A cysteine, set beside a lysine on a helix, marked one edge of the site where a nanobody was modelled against a carboxylesterase family protein from Bradyrhizobium. The rest of the site combined aliphatic and glutamine side chains on helices with a loop bearing aspartate and threonine. No experiment stands behind the structures or binding outcomes described here; all are predictions.

Target sequence: MAGGAEDMGAIVQWVAENIALRGGDPKRIFLMGQSAGALHVASYVAHGEFHKVKGGGLAGAIMVSGIYDLTASPAGDAELAYYGSDPSRYAERSSLQGLVASPIPFLITAAELDPPRFVEQFELMKQASCKRPSGCARSFMLSQHSHMSEVYAINTPDTRLTDEILEFVKSVK

Starting nanobody, numbered sequentially rather than by an antibody scheme: QVQLVESGGGLVQAEGSLRLSCLVSGDTSDYIYMGWYRQAPGKQREFVARILFNGNISYADSVRGRFTISKDNSKKTLYLQMGSLQPEDTAVYYCRLVGLGTYWGQGTQVTVSS

Predicted starting complex, target first:
């Protein structure tokens, strides 16, 4: 349900209120998530009811292999267990419309060898993001990677994901 | 608000064809995509096809190559051309619009007899 996104709201609020005392910049908070974590990041960005800081408190969001529109693809047994058994709620639990409407910049990515549903969701969100007033979101597909290897490559000689993340962060003022 | 009215369903023999229509009324300036879903007896509503505001089209694997989604902006109508129909395609077909809100039509019954 909304537990992960509510937790993110509390964490973002704490960071926004406290990070300057620790030498950080409260105007440069980013959230990143992969797989289930990307779902929660997307939900946080898309749904203002989770925001404890006005506007959400983020300079940007990074969503790796996320699910954005729960109604866009057939639900399997694993997805029913993860998202709940009542498909009539899937539209309201989806993040697609809120991500299109949000002023928060975001980066989306997926692995070429992800299960097909993640690749389909990436393509849907990539295309839908071009409806945003700011234009298409930054996006890229990690070639020759899978659902797991895309994050296991972090801090190895394969720097493609890290480079794209850092480039995104630098692009946000 | 947005209203969606489906038509064109009916009874058809296997290997036959039908064209479903969805008349769209109201303010659709903010739509992200339109699409078709279906619900067979005792099953969950499932995705069939969609077309995004920029023309990008996607199909469920079970209908790829047999069904074609299209729209006619001048008639404010979304279409689903269904060919090579099989009994498994029997369902209520729903038109959907996703934009600022999410809107569904009332559905139209398609029955494919063997």
């Amino acid at each position: 349900m909304a537990g992960g996104a509510e937790d993110m709201g509390a964490i973002v609020q704490w960071v926004a209120e406290n990070i300057a005392l620790r030498g950080g910049d409260p105007k440069r908070i980013f959230l990143m998530g992969q797989s289930a974590g990307a779902l929660h990041v997307a939900s946080y960005v898309a749904h203002g009811e989770f925001h404890k800081v006005k506007g959400g408190g983020l300079a940007g969001a990074i969503m790796v292999s996320g699910i954005y529109d729960l109604t866009a693809s057939p639900a399997g047994d694993a997805e029913l267990a993860y998202y709940g058994s009542d498909p009539s709620r899937y539209a309201e639990r989806s993040s697609l419309q809120g991500l299109v409407a949000s002023p928060i910049p975001f980066l989306i990515t997926a692995a070429e060898l992800d299960p097909p549903r993640f690749v389909e969701q990436f393509e849907l969100m990539k295309q839908a993001s071009c409806k945003r007033p700011s234009g298409c979101a930054r996006s890229f597909m990690l070639s020759q990677h899978s659902h797991m290897s895309e994050v296991y490559a972090i801090n190895t000689p394969d720097t493609r994901l890290t480079d794209e993340i850092l480039e995104f962060v630098k692009s946000v003022k | 608000q947005v209203q969606l009215v489906e038509s064109g369903g009916g009874l058809v023999q296997a290997e036959g064809s039908l064209r479903l229509s969805c008349l769209v009324s109201g303010d659709t300036s903010d739509y992200i995509y339109m699409g078709w879903y279906r619900q067979a007896p005792g099953k969950q509503r499932e995705f069939v096809a969609r077309i995004l505001f920029n023309g990008n089209i996607s199909y469920a694997d079970s209908v790829r190559g047999r069904f074609t989604i299209s729209k006619d902006n001048s008639k404010k109508t979304l279409y689903l051309q269904m060919g090579s129909l099989q009994p498994e395609d029997t369902a209520v077909y729903y038109c959907r619009l996703v934009g600022l809100g999410t809107y569904w039509g009332q559905g139209t019954q398609v029955t494919v007899s063997s």

In the starting model, CDR1 lay across the helical surface, CDR2 met the stretch from target L124 to K131, and CDR3 reached target T71 and Q97. Framework residues also touched the target loop.

The first mutant, Y33->F, removed the hydroxyl from a CDR1 tyrosine that hydrogen-bonded to target D69 and rested against target L96 and L124. It was predicted to bind more loosely than the starting design. The phenylalanine kept only L124, and hydrogen bonds from binder S29 and Y37 also disappeared. Binder R96 formed a salt bridge with D69, but this apparently could not replace the hydroxyl's anchoring role.

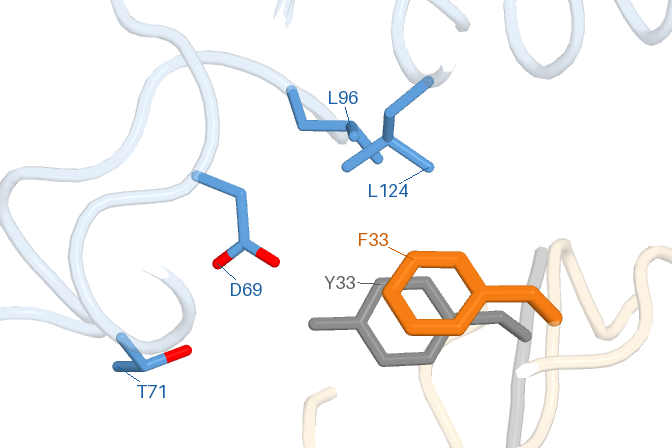
Y33->F with target D69, T71, L96 and L124, showing the old side chain in gray, the new one in orange and target residues in blue. Throughout, dashed lines are the polar contacts of just the one model drawn; the text follows the consensus of the predictions, so the two can differ.

G101->N added an amide side chain in CDR3, where glycine only grazed target Q97. In the prediction, binding was essentially untouched. The asparagine found no lasting partner on the target, and the glycine was retained.

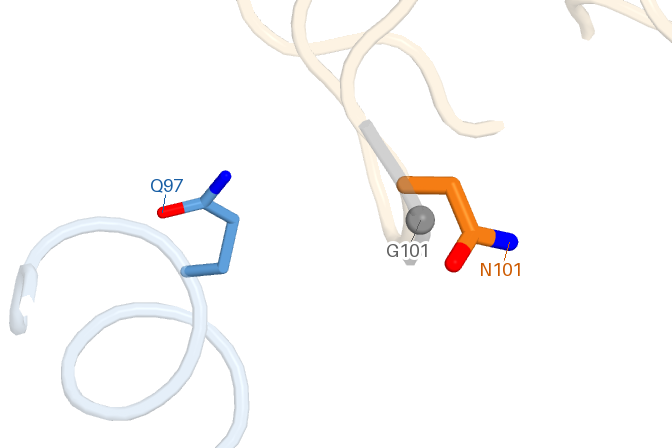
G101->N near target Q97.

R96->K changed a CDR3 arginine that lay against target T71 and hydrogen-bonded to it. Placed in the starting design, it shifted predicted binding favorably and was carried forward. The lysine hydrogen-bonded to both the side chain and the backbone of T71, while binder Y37 lost its bond to that backbone. Binder Q44 moved from target P87 to P74, and binder N56 met target Q127. A slimmer side chain may have fitted beside the loop more easily than the broad guanidinium group.

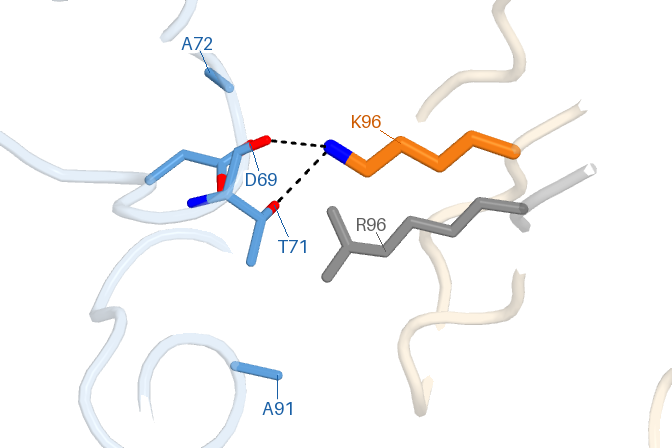
R96->K with target D69, T71, A72 and A91.

G99->S gave a side chain to a CDR3 glycine that was now only in marginal contact with target Q97. Relative to the best design so far, the computed interaction was weaker. Serine made the same faint contact, so the contacts did not explain the loss. The loop may have needed the backbone freedom of glycine.

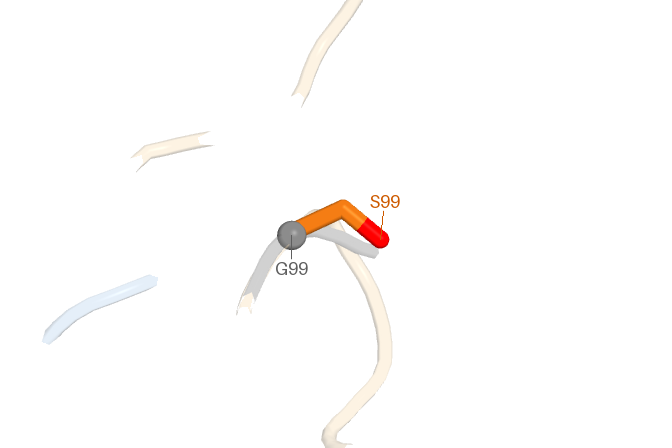
G99->S in the binder's CDR3.

L52->F put an aromatic ring in place of a CDR2 leucine that, at this stage, leaned only on target Q127. Predicted binding went up, and this mutant became the best design so far. The ring spanned target L124, Q127 and A128, plausibly covering that helical face more fully than leucine could. Binder G99 regained a backbone hydrogen bond to target Q97, although binder Y33 and V98 drew away from target L96 and Q97, respectively.

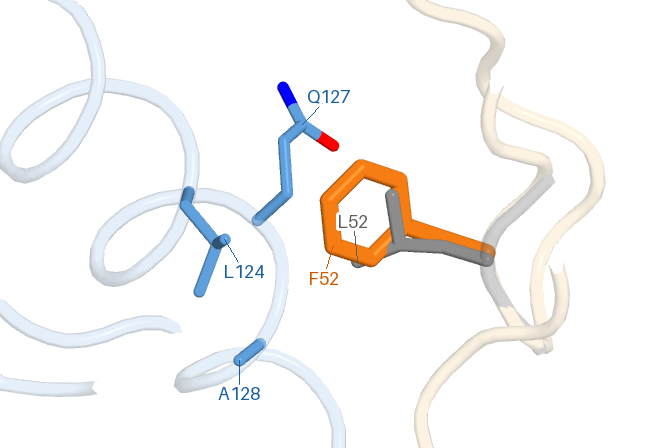
L52->F with target L124, Q127 and A128.

F53->Y added a hydroxyl to the neighboring CDR2 ring, which sat against target C130 and K131. The prediction was a far worse binder. Tyrosine kept K131 but lost the cysteine. The sulfur and the hydrocarbon stem of the lysine offered a largely nonpolar surface, which probably suited a ring without a polar tip.

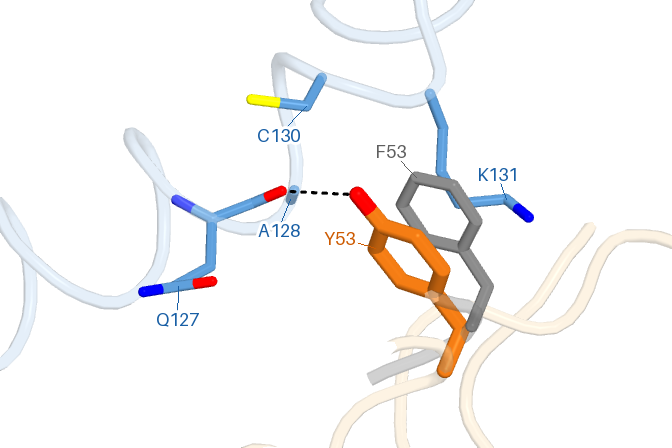
F53->Y with target Q127, A128, C130 and K131.

F52->H replaced the ring covering target L124, Q127 and A128 with a smaller, more polar one. This mutant was modelled as binding much more loosely. Histidine touched only Q127, giving up both aliphatic partners. Together with the leucine result, this suggested that the position rewarded both breadth and hydrophobicity, and that aromaticity alone was insufficient.

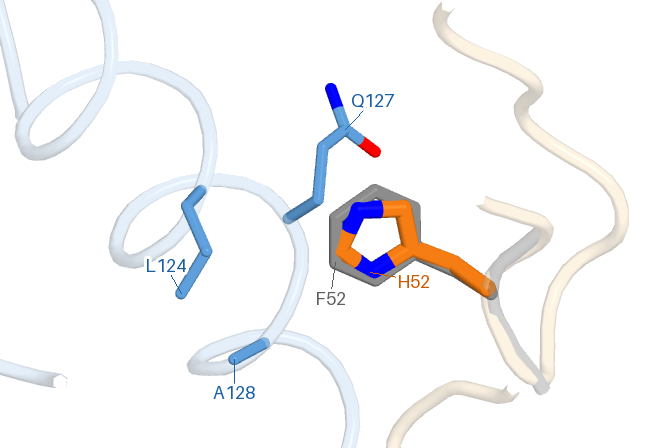
F52->H with target L124, Q127 and A128.

I32->M altered a CDR1 isoleucine nestled among target Q97, V100 and A128. Binding was expected to be compromised. Methionine kept Q97 and V100 but traded A128 for target L96, while binder R50 and N54 gained hydrogen bonds to the target. The compact, branched isoleucine may have filled this space better than a flexible chain, which costs more to hold still.

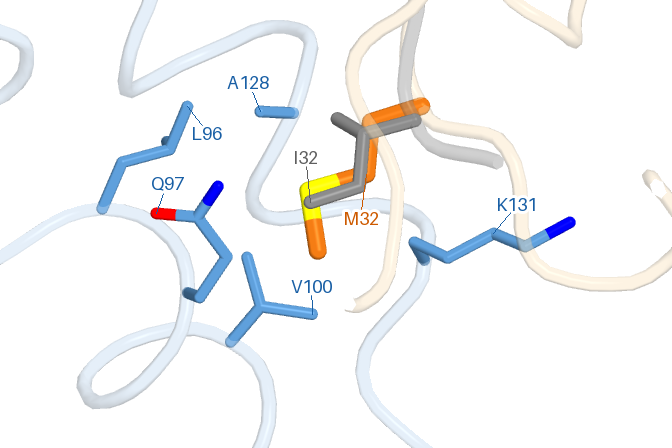
I32->M with target L96, Q97, V100, A128 and K131.

V98->T exchanged a methyl for a hydroxyl on a CDR3 valine that just brushed target L96 and Q97. In the best design so far, it left predicted binding about where it was, and it was not kept. Threonine skimmed the same residues and target T71, while binder I32 gained contact with target L96 and binder T102 with T71. So lightly engaged a position seemed to accept either of these similarly shaped residues.

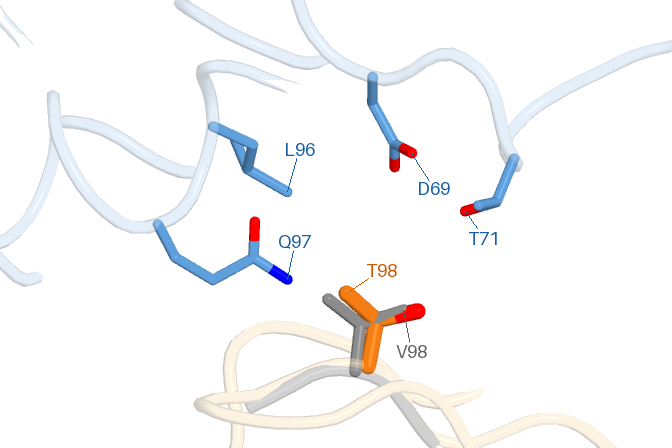
V98->T with target D69, T71, L96 and Q97.

K96->Y placed a ring where the binder's lysine hydrogen-bonded to the side chain and backbone of target T71. It made the modelled interaction weaker. Tyrosine held no stable contact with the target, and binder Q44 lost touch with target P74. The rigid ring probably could not settle against the loop as lysine had.

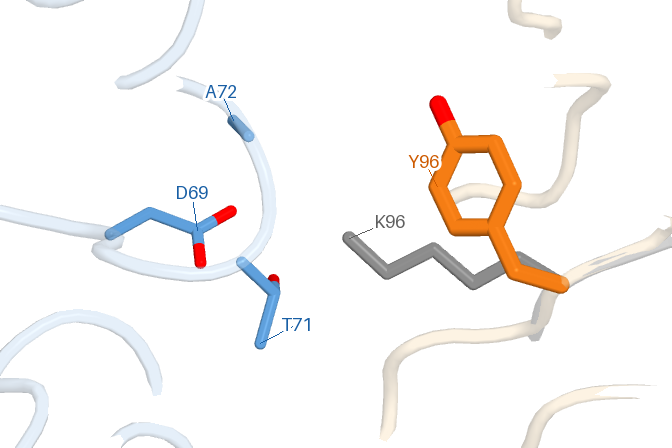
K96->Y with target D69, T71 and A72.

K96->L replaced the same lysine, the hydrogen-bonding partner of target T71, with an uncharged aliphatic residue. Computed binding stayed flat, and lysine remained in the design. Leucine made nonpolar contact with T71, joined by binder W104, and binder T102 reached target A91. Packing apparently compensated for the lost hydrogen bonds. Across arginine, lysine, tyrosine and leucine, a comfortable fit against T71 seemed to matter more than charge.

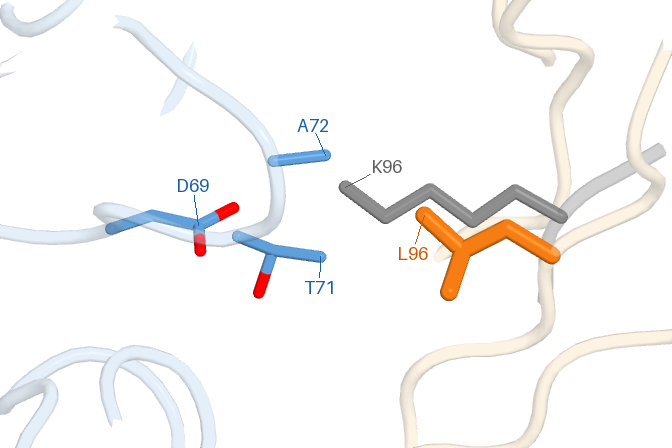
K96->L with target D69, T71 and A72.

L100->V shortened a CDR3 leucine at the fringe of target Q97. The prediction was no real change in binding, and the mutation was set aside. Valine was equally peripheral, which suggested that neither side chain contributed much.

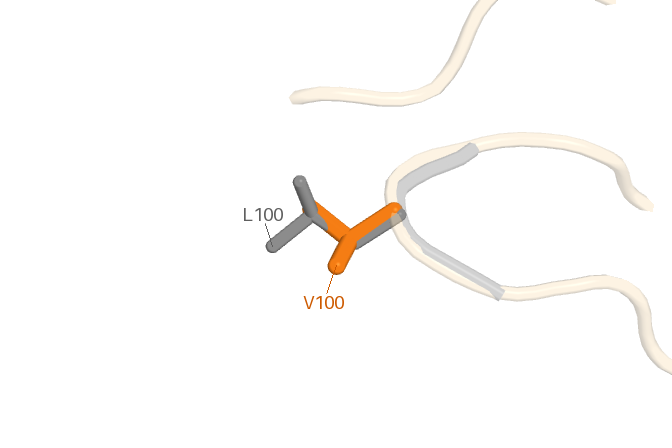
L100->V in the binder's CDR3.

Y31->T changed a CDR1 tyrosine whose backbone hydrogen-bonded to target K131. The mutant was predicted to bind much like the best design so far and was not adopted. Threonine only grazed K131, but binder R50 gained a hydrogen bond to the backbone of target A72. These changes may have cancelled, and the ring itself appeared dispensable.

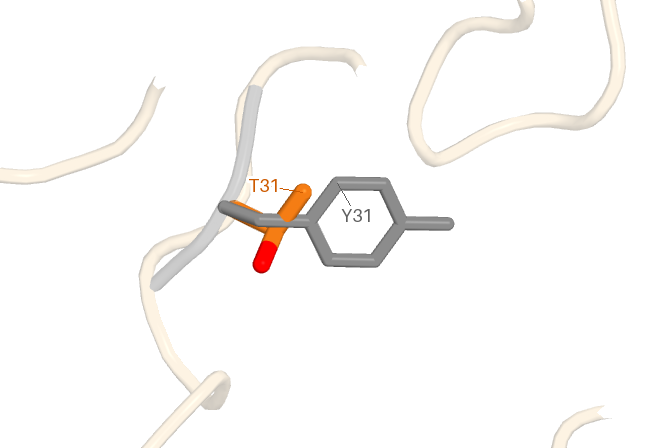
Y31->T in the binder's CDR1.

N54->Y enlarged a CDR2 asparagine that lightly touched target Q127 and C130. Binding, as computed, was impaired. Yet the tyrosine both lay against Q127 and hydrogen-bonded to it, so the contacts gave no reason for the decline. Added contact was no guarantee of a better prediction.

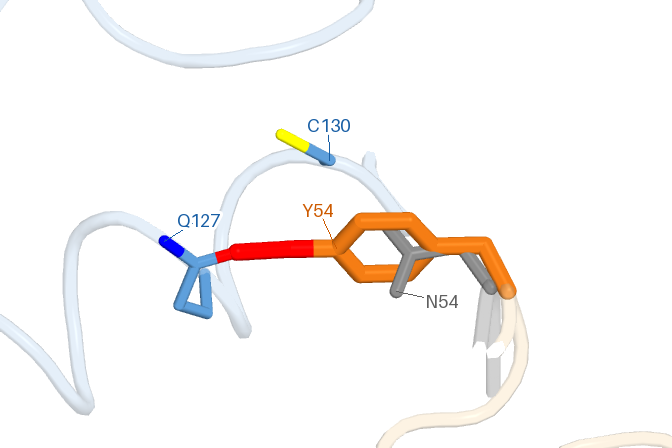
N54->Y with target Q127 and C130.

F53->L substituted an aliphatic side chain for the ring on target C130 and K131. The result was a much poorer predicted binder. Like tyrosine, leucine retained K131 and lost C130. New interactions with K131, a salt bridge from binder D30 and packing from binder I32, did not rescue it. That such different replacements shared this loss pointed to the contact between phenyl ring and cysteine as important.

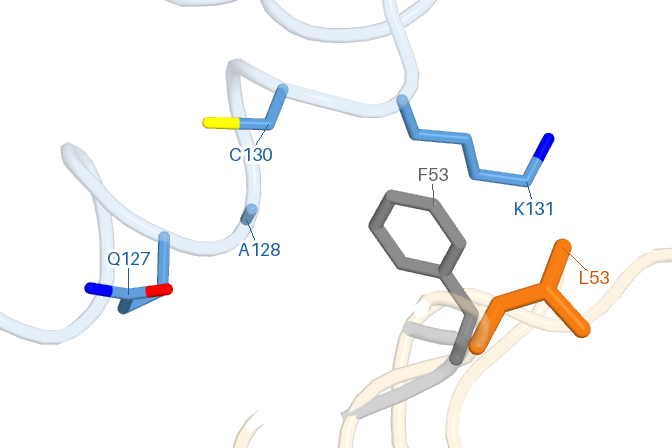
F53->L with target Q127, A128, C130 and K131.

The best design overall carried R96->K + L52->F. It was predicted to bind far better than the starting nanobody, although confidence in its modelled interface was only moderate.

Final sequence: QVQLVESGGGLVQAEGSLRLSCLVSGDTSDYIYMGWYRQAPGKQREFVARIFFNGNISYADSVRGRFTISKDNSKKTLYLQMGSLQPEDTAVYYCKLVGLGTYWGQGTQVTVSS

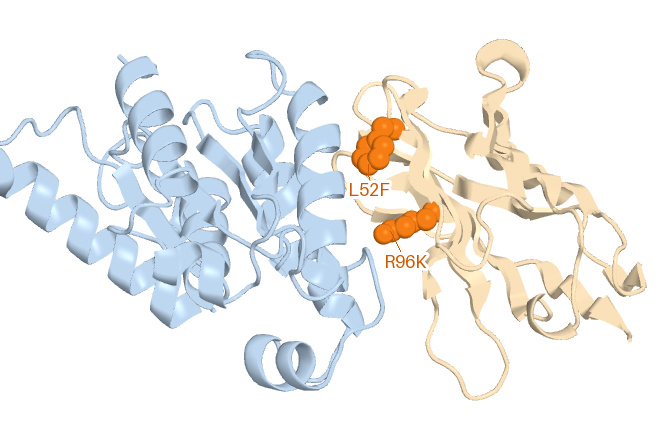
The final complex, with the target in pale blue, the binder in pale orange and the side chains from R96->K + L52->F as orange spheres.

On this target, the predictions favored well-fitted hydrophobic side chains against the helices: binder F52 across target L124, Q127 and A128, binder F53 on target C130 and K131, and the branched binder I32 among target Q97, V100 and A128. At the target loop, they favored the hydroxyl of binder Y33 for D69 and either lysine or leucine at binder position 96 for T71. Binder positions 31, 98, 100 and 101 tolerated the mutations tried, without gain. The changes to avoid were polar rings or smaller side chains at binder positions 52 and 53, methionine at 32, loss of the hydroxyl at 33, tyrosine at 54 or 96, and serine in place of glycine at 99.